# A nanobody against a Symploca DUF4189 domain-containing protein

The starting design is a nanobody (VHH) that sits against a DUF4189 domain-containing protein from an unclassified Symploca, mainly through CDR3. Every structure and binding effect here is computed, and none is measured.

Target sequence, possibly a single domain: MDKLTPFCLATTLLAVATPAALAGNATNSPLDCQESGDTIQLMGSSDPSTKTEIFRWEKNIFPGDSAENLCEQTIENLTAAVSYGEVGEENFYLRIAKNAGVNNLCLATIDSECRRILFELLPNQTQPVEAYLKRKYSVASATDERGFERGSYRVRSRFLFWQQ

Starting nanobody: QVQLQESGGGLVQAGGSLRLSCAASGSTFSIVAMGWYRQAPGKEREQVAGIRNTGVIKYADSVKGRFTISRDNDTVYLQMNSLKPEDTAVYYCAALSLVRGGRPGLEYYWGQGTQVTVSS

Modelled complex:
């Protein structure tokens, strides 16, 4: 993406570049984990100049290495979702759903409340995660009144070829 | 790793046609989408056309009806008809690929670009 796309190790260049994969073309990661203070952010983009936060893990809620590990796990699961056509062209949906007695953050579709598990939620993580989703995204479906709000949340598919 | 090589750019009169090609090599079985972007001097890079491994095709509004994207194995083509001076730009091939190695992920790969110049 950089105008200096062969970001090389030449001493005459002070250009800003992605780490040089010296043998290849320029690259960028459409899904990327980044650390910002006490959070790990999943960032999405189809263009390296425009990145948006898809999700974030607060390290006081996801202690130790769990925030980093869950972000990478989420990239893995969203990557599989893309390859199986489970991420819509414009939107996909996030939902907290119970599977085998355990709450998970799920990728949902219109016909499935949990098409793909993104990561498991511990009991103390469920409410903070749903509070985050409510603040960040539009609710797309009715909530479960028995547990603190279990709606589906619409996310734009910004990491695909088109901004959506 | 995926490597992309564009060809087919050049100088053409308004109303003319060009066909761009982009050959992918390397770990190409991992490509889930290919497409074209363009960047004119002083402007942001913009999406032109894309084709996913599912067969879904999308075009920018500014090129619909004039440009046609197609894919044959690991080569993507952009047929550009009825070219206008405002189509003048560097055209970049892009591929969205599954990355192997540690944890699976997605990566965009970009070609070096090919210049298209449309004279009035």
């Amino acid at each position: 993406m950089d105008k200096l796309t062969p970001f090389c190790l030449a001493t005459t260049l002070l250009a800003v570049a992605t780490p040089a994969a010296l043998a290849g073309n320029a690259t960028n990661s459409p899904l990327d984990c980044q650390e910002s203070g006490d959070t790990i952010q999943l960032m999405g983009s189809s263009d390296p100049s425009t990145k948006t936060e898809i999700f974030r893990w607060e390290k006081n809620i996801f202690p130790g290495d769990s925030a980093e590990n869950l972000c990478e796990q989420t990239i893995e699961n969203l990557t599989a979702a893309v390859s199986y056509g489970e991420v819509g062209e414009e939107n996909f949906y996030l939902r907290i759903a119970k599977n085998a007695g355990v709450n998970n953050l799920c990728l949902a579709t219109i016909d499935s409340e949990c098409r793909r598990i993104l990561f498991e939620l511990l009991p103390n993580q469920t409410q903070p995660v749903e509070a985050y989703l409510k603040r960040k995204y539009s609710v797309a479906s009715a909530t479960d009144e028995r547990g603190f709000e279990r709606g589906s949340y619409r996310v734009r598919s910004r990491f695909l070829f088109w901004q959506q | 790793q995926v490597q992309l090589q564009e060809s087919g750019g050049g100088l053409v009169q308004a109303g003319g046609s060009l066909r761009l090609s982009c050959a992918a090599s390397g770990s190409t079985f991992s490509i889930v989408a290919m497409g074209w972007y363009r960047q004119a001097p002083g402007k942001e890079r913009e999406q032109v056309a894309g084709i996913r491994n599912t067969g879904v095709i999308k075009y920018a509004d500014s090129v619909k009806g004039r440009f046609t994207i197609s894919r044959d194995n690991d080569t993507v083509y952009l047929q550009m008809n009825s070219l206008k001076p405002e189509d003048t730009a560097v055209y970049y091939c892009a591929a969205l690929s599954l990355v192997r190695g540690g944890r699976p992920g997605l990566e965009y790969y970009w070609g070096q670009g090919t210049q298209v110049t449309v004279s009035s």

Numbering runs sequentially along each chain, without an antibody scheme. Binder residues Glu107 to Trp110 follow the target's Ala26–Pro30 loop, pairing with it through backbone hydrogen bonds. Binder Leu96 and Leu106 meet a nonpolar patch around target Pro30, Val82, Phe159 and Phe161, while Arg52 in CDR2 forms a salt bridge with target Glu89. Each round modifies the template, meaning the best design so far.

## Round 1

With p.Leu98Ile/p.Tyr108Ser, computed binding is about level, and the template stays. Binder Ile98 keeps leucine's contact with target Ser83 and adds Thr79. Binder Ser108 gives up tyrosine's contacts with target Pro30, Ser46 and Phe161 but retains the backbone pairing with Asn28. That pairing may matter more than the ring, although the substitutions could offset each other.

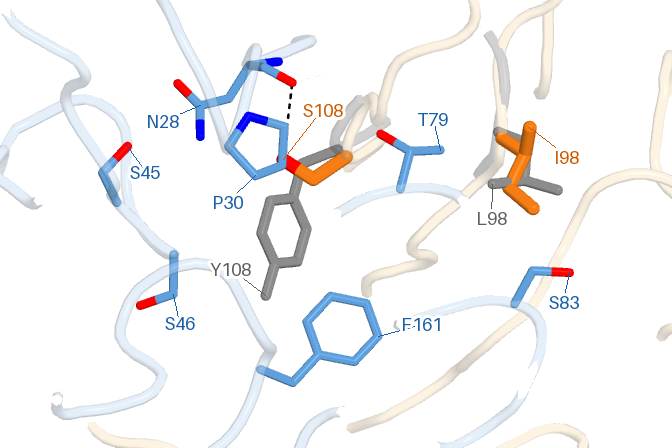
Close-up of p.Leu98Ile/p.Tyr108Ser, old side chains gray and new ones orange, with target residues including Asn28, Pro30 and Ser83 in blue. These views use one predicted model apiece and draw its polar contacts as dashes; a bond that most other predictions lack is treated as absent in the text.

## Round 2

The pair p.Glu107Pro/p.Tyr108Leu sends computed binding sharply down. In the template, Glu107 hydrogen-bonds to target Thr27, Asn28 and Ser29, and binder Tyr108 pairs with the same loop. The variant cannot be placed reliably, so its contacts are unknown. Proline may bend the backbone out of this pairing, but its effect is not isolated.

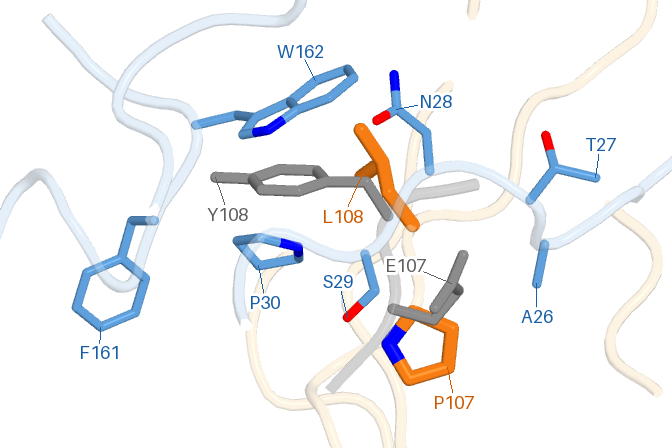
Close-up of p.Glu107Pro/p.Tyr108Leu with target Thr27, Asn28, Ser29 and Pro30.

## Round 3

After p.Val56His/p.Leu106His, computed binding drops steeply. Binder Val56 normally rests against target Glu89, and binder Leu106 nestles among target Pro30, Thr79, Val82 and Phe159. No dependable arrangement emerges for the variant. A polar imidazole plausibly suits that largely nonpolar site poorly, though the CDR2 substitution may contribute.

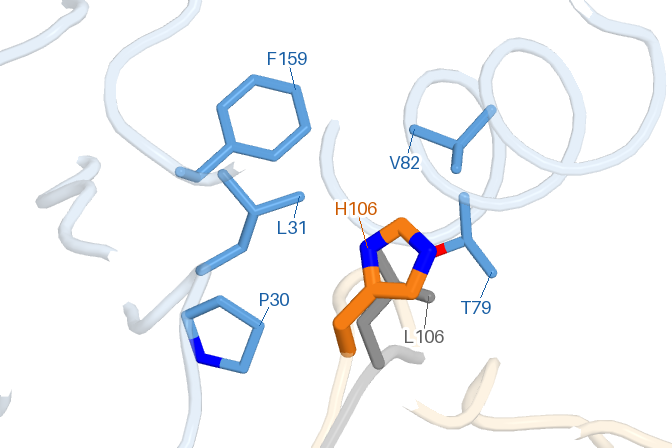
View of p.Leu106His, overlaid on the template's pose, with target Pro30, Thr79, Val82 and Phe159.

## Round 4

Introducing p.Tyr59Asp/p.Leu96Phe takes computed binding far down. Binder Tyr59 has no lasting target contact, whereas Leu96 lies against target Pro30 and Phe161. The new contacts are unresolved. Phenylalanine could crowd the patch, or aspartate could disturb the nanobody's own structure.

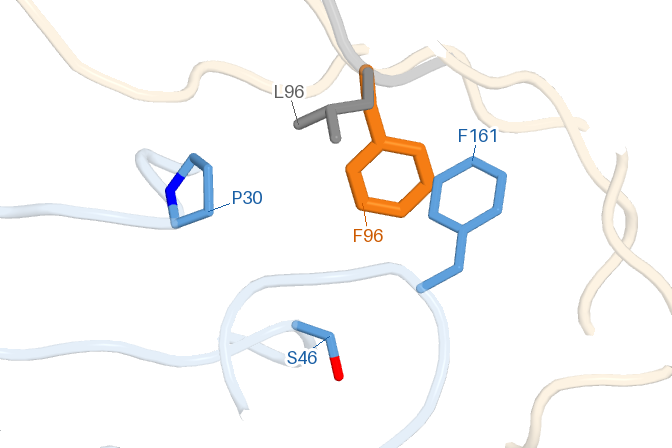
View of p.Leu96Phe, superimposed on the template's pose, with target Pro30, Ser46 and Phe161.

## Round 5

For p.Val32Pro/p.Leu96Gln, computed binding falls a long way. Val32 in CDR1 only grazes target Val82 in the template, and the variant's placement is uncertain. Glutamine would bring a polar amide to where leucine meets target Pro30 and Phe161, while proline might reshape CDR1. Either could account for the loss.

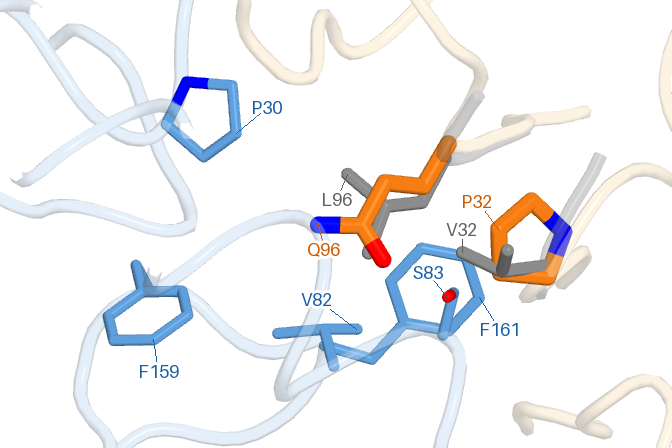
Overlay of p.Val32Pro/p.Leu96Gln on the template's pose, with target Pro30, Val82 and Phe161.

## Round 6

With p.Leu106Phe/p.Glu107Gln, computed binding goes down heavily. No trustworthy model shows what replaces the old contacts. Glutamine can in principle hydrogen-bond to target Thr27 and Ser29 as glutamate does, so the likelier problem is a bulky ring in leucine's place between target Pro30 and Val82.

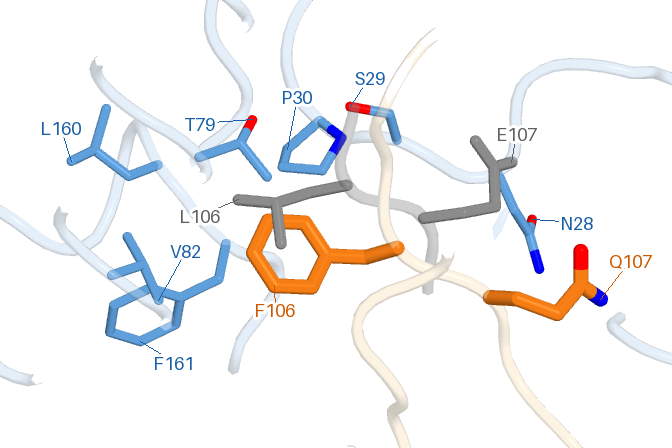
Close-up of p.Leu106Phe/p.Glu107Gln with target Asn28, Ser29, Pro30 and Val82.

## Round 7

The substitutions p.Leu96Pro/p.Tyr108Ile lower computed binding greatly. Both original side chains touch target Pro30 and Phe161, and the variant has no well-defined position. Proline and beta-branched isoleucine both restrict the backbone, which may distort the base of CDR3.

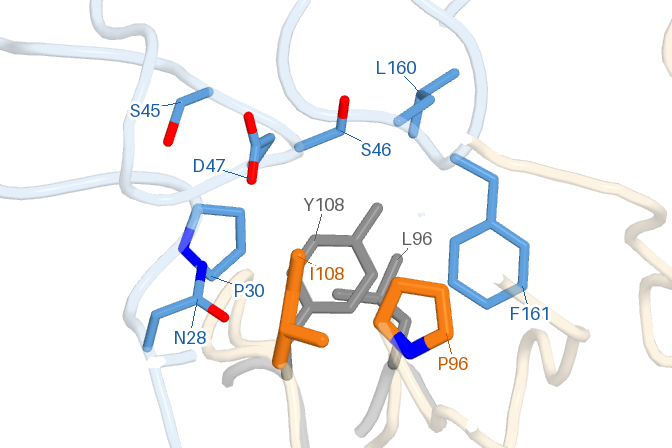
Overlay of p.Leu96Pro/p.Tyr108Ile on the template's pose, with target Asn28, Pro30, Ser46 and Phe161.

## Round 8

Under p.Leu96Tyr/p.Arg103Tyr, computed binding goes far down. Binder Arg103 originally leans on target Glu72, and neither tyrosine can be located with confidence. Every replacement of binder Leu96 so far accompanies a large loss, suggesting that the surface at target Pro30 prefers leucine's size and shape, though each comes with another substitution.

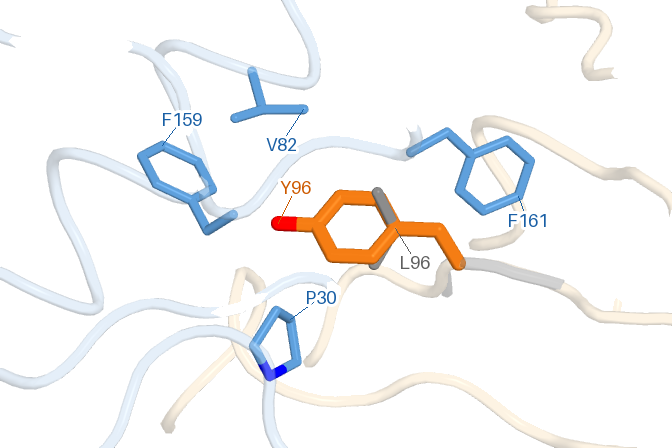
View of p.Leu96Tyr, laid over the template's pose, with target Pro30, Val82, Phe159 and Phe161.

## Round 9

With p.Pro104Leu/p.Glu107Val, computed binding goes up, and this variant becomes the template. Binder Pro104 only brushes target Glu76 and Thr79, whereas Leu104 settles against Thr79 and Ala80 on that helix. Binder Val107 still touches target Thr27 but loses glutamate's hydrogen bonds, and binder Ala33 loses contact with target Phe161. The gain may come from better helix contact, a freer loop or removal of a charge that is costly to bury.

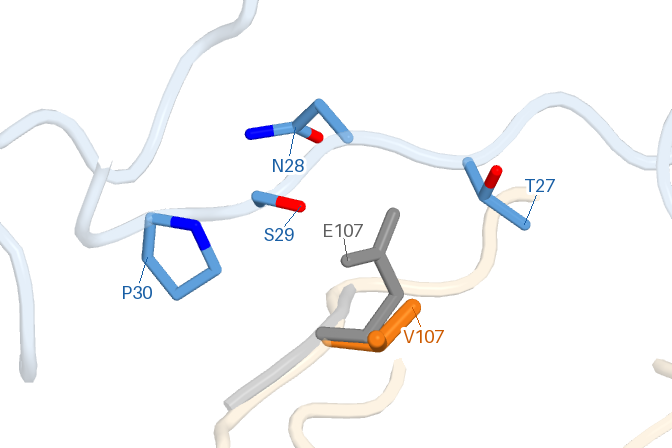
Close-up of p.Glu107Val with target Thr27, Asn28, Ser29 and Pro30.

## Round 10

On the new template, p.Tyr108Leu/p.Tyr109Asn drives computed binding steeply down. Beforehand, binder Tyr108 pairs with target Asn28, touches Pro30 and Ser46, and hydrogen-bonds to the Leu160 backbone, while binder Tyr109 covers target Thr27. The variant's contacts cannot be assigned. Since round 1 tolerates serine at 108, losing that ring is an incomplete explanation; leucine's shape or the change at 109 may matter.

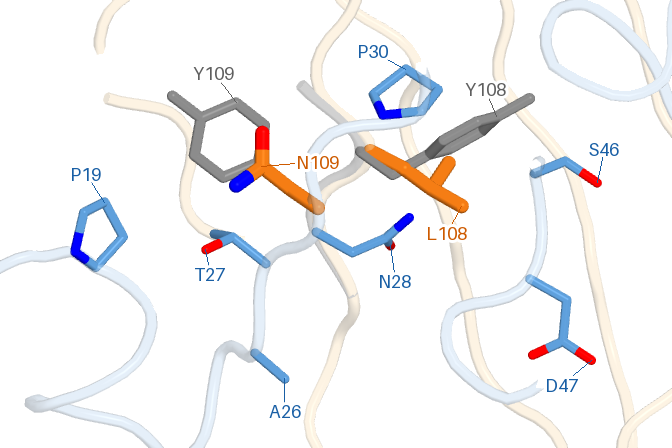
Overlay of p.Tyr108Leu/p.Tyr109Asn on the template's pose, with target Thr27, Asn28, Pro30 and Ser46.

## Round 11

Following p.Lys58Trp/p.Tyr109Ser, computed binding is much lower. Binder Trp58 reaches target Gln163 but forfeits lysine's salt bridge with Glu90. Binder Ser109 and Val107 both lose target Thr27, and CDR3 lets go of target Phe159 and Leu160. New contacts elsewhere, with target Ser46, Glu89 and Pro30, apparently do not compensate for the lost charge pair and loop contacts.

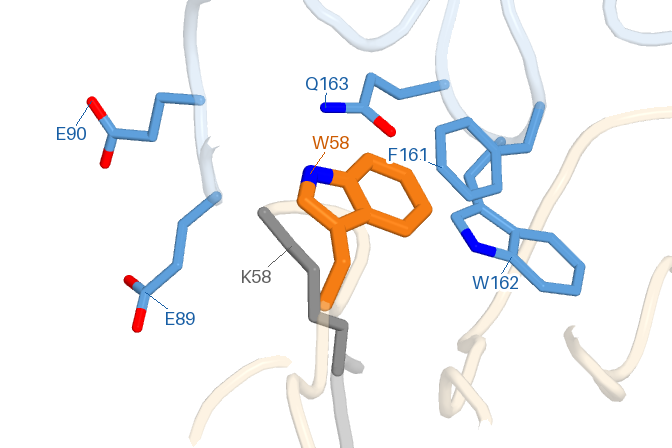
Close-up of p.Lys58Trp with target Glu89, Glu90, Trp162 and Gln163.

## Round 12

The pair p.Leu98Pro/p.Tyr108Asp brings computed binding down sharply. In the template, Leu98 meets target Ser83, and binder Tyr108 lies over target Pro30 and Ser46. The variant yields no reliable complex. Proline may kink CDR3, and aspartate would put a charge beside nonpolar target Pro30, a cost that serine avoids.

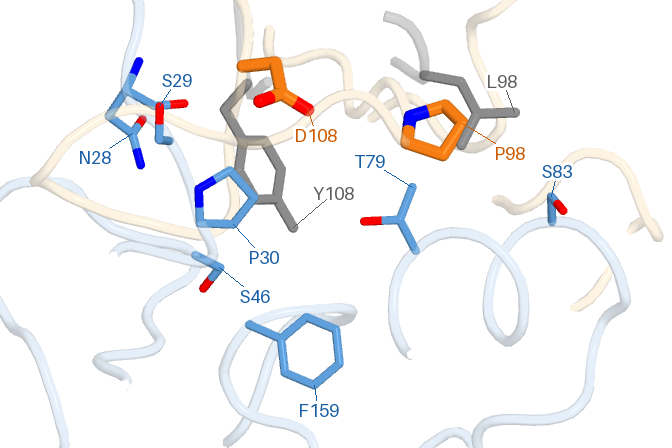
Overlay of p.Leu98Pro/p.Tyr108Asp on the template's pose, with target Asn28, Pro30, Ser46 and Ser83.

## Round 13

After p.Gly105Thr/p.Val107Gln, computed binding rises, and both substitutions join the template. Binder Thr105, like glycine, only skims target Thr79. Binder Gln107 keeps the contact with target Thr27 and restores hydrogen bonds to Ser29 and the Asn28 backbone. Elsewhere, binder Val32 and Leu96 gain target Val82 and Pro30 respectively, while binder Leu104 and Leu106 lose target Ala80 and Thr79.

Hydrogen bonding without a charge is a plausible benefit, although threonine may also shape the loop. Glutamine's acceptance here strengthens the suspicion against Phe106 in round 6.

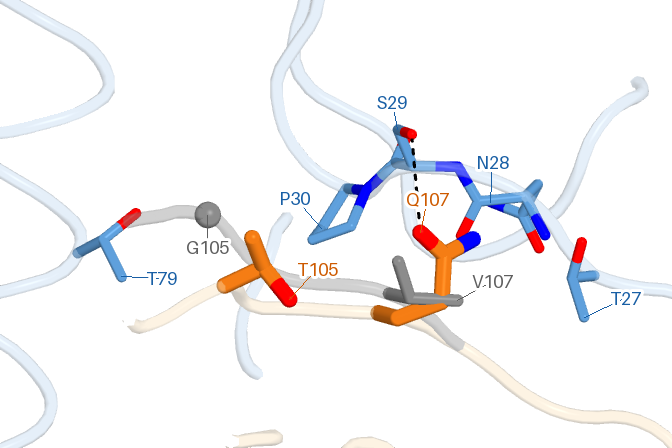
Close-up of p.Gly105Thr/p.Val107Gln with target Thr27, Asn28, Ser29 and Thr79.

## Round 14

With p.Gly50Leu/p.Tyr109Phe, computed binding falls far below the template's. The nanobody adopts a different pose, in which neither new residue holds a lasting target contact. Binder Gly50 originally lies just within reach of target Trp162, so leucine may obstruct that approach. Binder Tyr109, previously against target Thr27, loses only its hydroxyl, but this could also count.

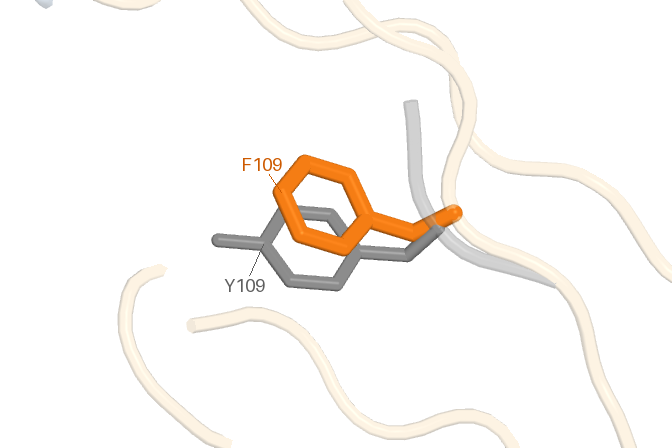
Close-up of p.Tyr109Phe, with the old binder laid onto the new pose and no target residue near enough to draw.

## Round 15

Introducing p.Tyr108Arg/p.Tyr109Trp pushes computed binding a long way down. The template's tyrosines lie along target Thr27, Asn28, Pro30 and Ser46, and binder Tyr108 hydrogen-bonds to the backbone of target Phe159. Where their replacements sit is unclear. Added charge and bulk may disrupt the close backbone pairing.

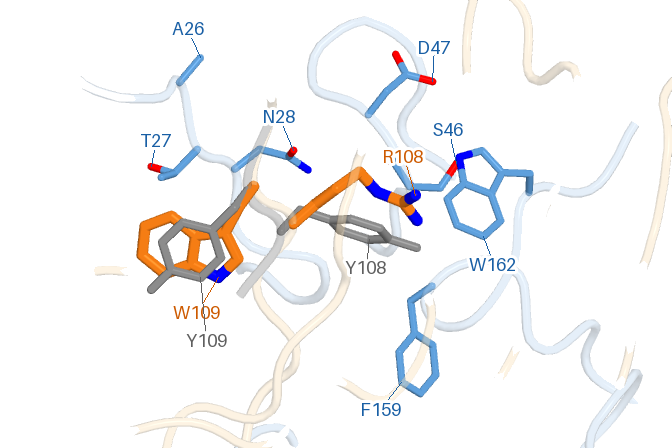
Overlay of p.Tyr108Arg/p.Tyr109Trp on the template's pose, with target Thr27, Asn28, Ser46 and Phe159.

## Round 16

For p.Leu96Phe/p.Arg103Thr, computed binding goes down steeply. Binder Leu96 contacts target Pro30 and Leu160 in the template, while binder Arg103 scarcely reaches target Glu76. The variant's geometry is undetermined. Phe96 accompanies a large loss here and in round 4 with different partners, which points toward crowding at 96 without proving it.

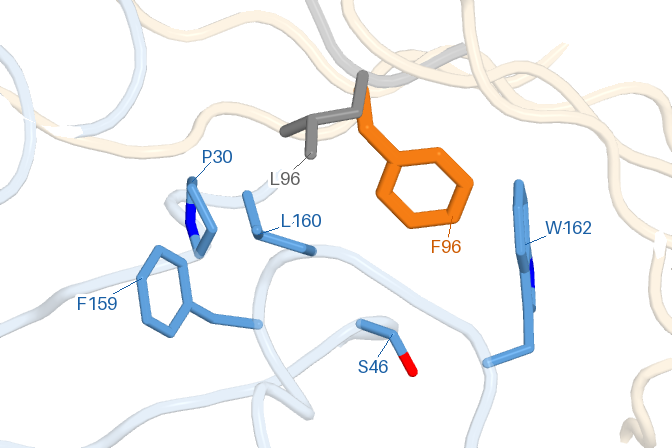
View of p.Leu96Phe, overlaid on the template's pose, with target Pro30, Phe159 and Leu160.

## The best design and what the target favors

The best design comes from round 13 and carries p.Pro104Leu/p.Gly105Thr/p.Glu107Gln relative to the start. Its computed binding is far above the starting design's, and its interface is predicted with confidence.

Final nanobody: QVQLQESGGGLVQAGGSLRLSCAASGSTFSIVAMGWYRQAPGKEREQVAGIRNTGVIKYADSVKGRFTISRDNDTVYLQMNSLKPEDTAVYYCAALSLVRGGRLTLQYYWGQGTQVTVSS

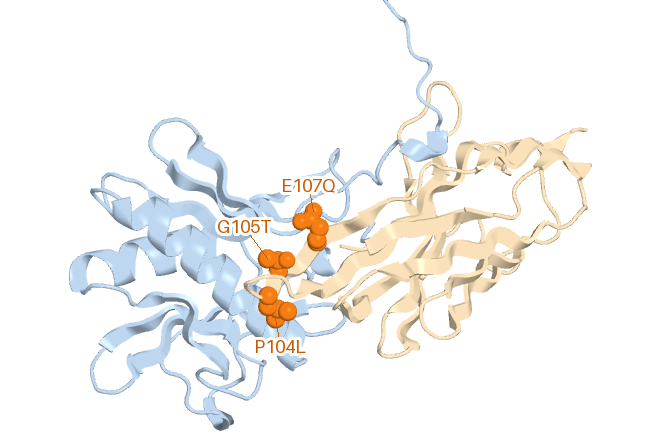
The whole final complex, with the target pale blue, the binder pale orange and side chains that differ from the start as orange spheres.

The predictions favor medium-sized aliphatic side chains on the target's nonpolar patch and helix. Binder Leu96 meets target Pro30 and Leu160, and binder Leu106 meets target Pro30, Val82 and Phe159. Binder Leu98 and Leu104 extend this cover to target Ser83 and Thr79, with isoleucine apparently acceptable at 98.

Along the target's Asn25–Ser29 loop, they favor backbone pairing through binder Tyr108 and Trp110, a neutral hydrogen-bonding glutamine at 107, and tyrosine at 109. Positive binder residues Arg52 and Lys58 complement target Glu89 and Glu90, while binder Ala33, Tyr37 and Gln47 receive target Trp162.

Because substitutions come in pairs, the cautions remain inferences. The predictions argue against aromatic or polar replacements at binder positions 96 and 106, new prolines at contacting CDR3 positions, charged or branched aliphatic residues at 108, and replacing Tyr109. They also favor keeping position 50 small and position 58 positively charged.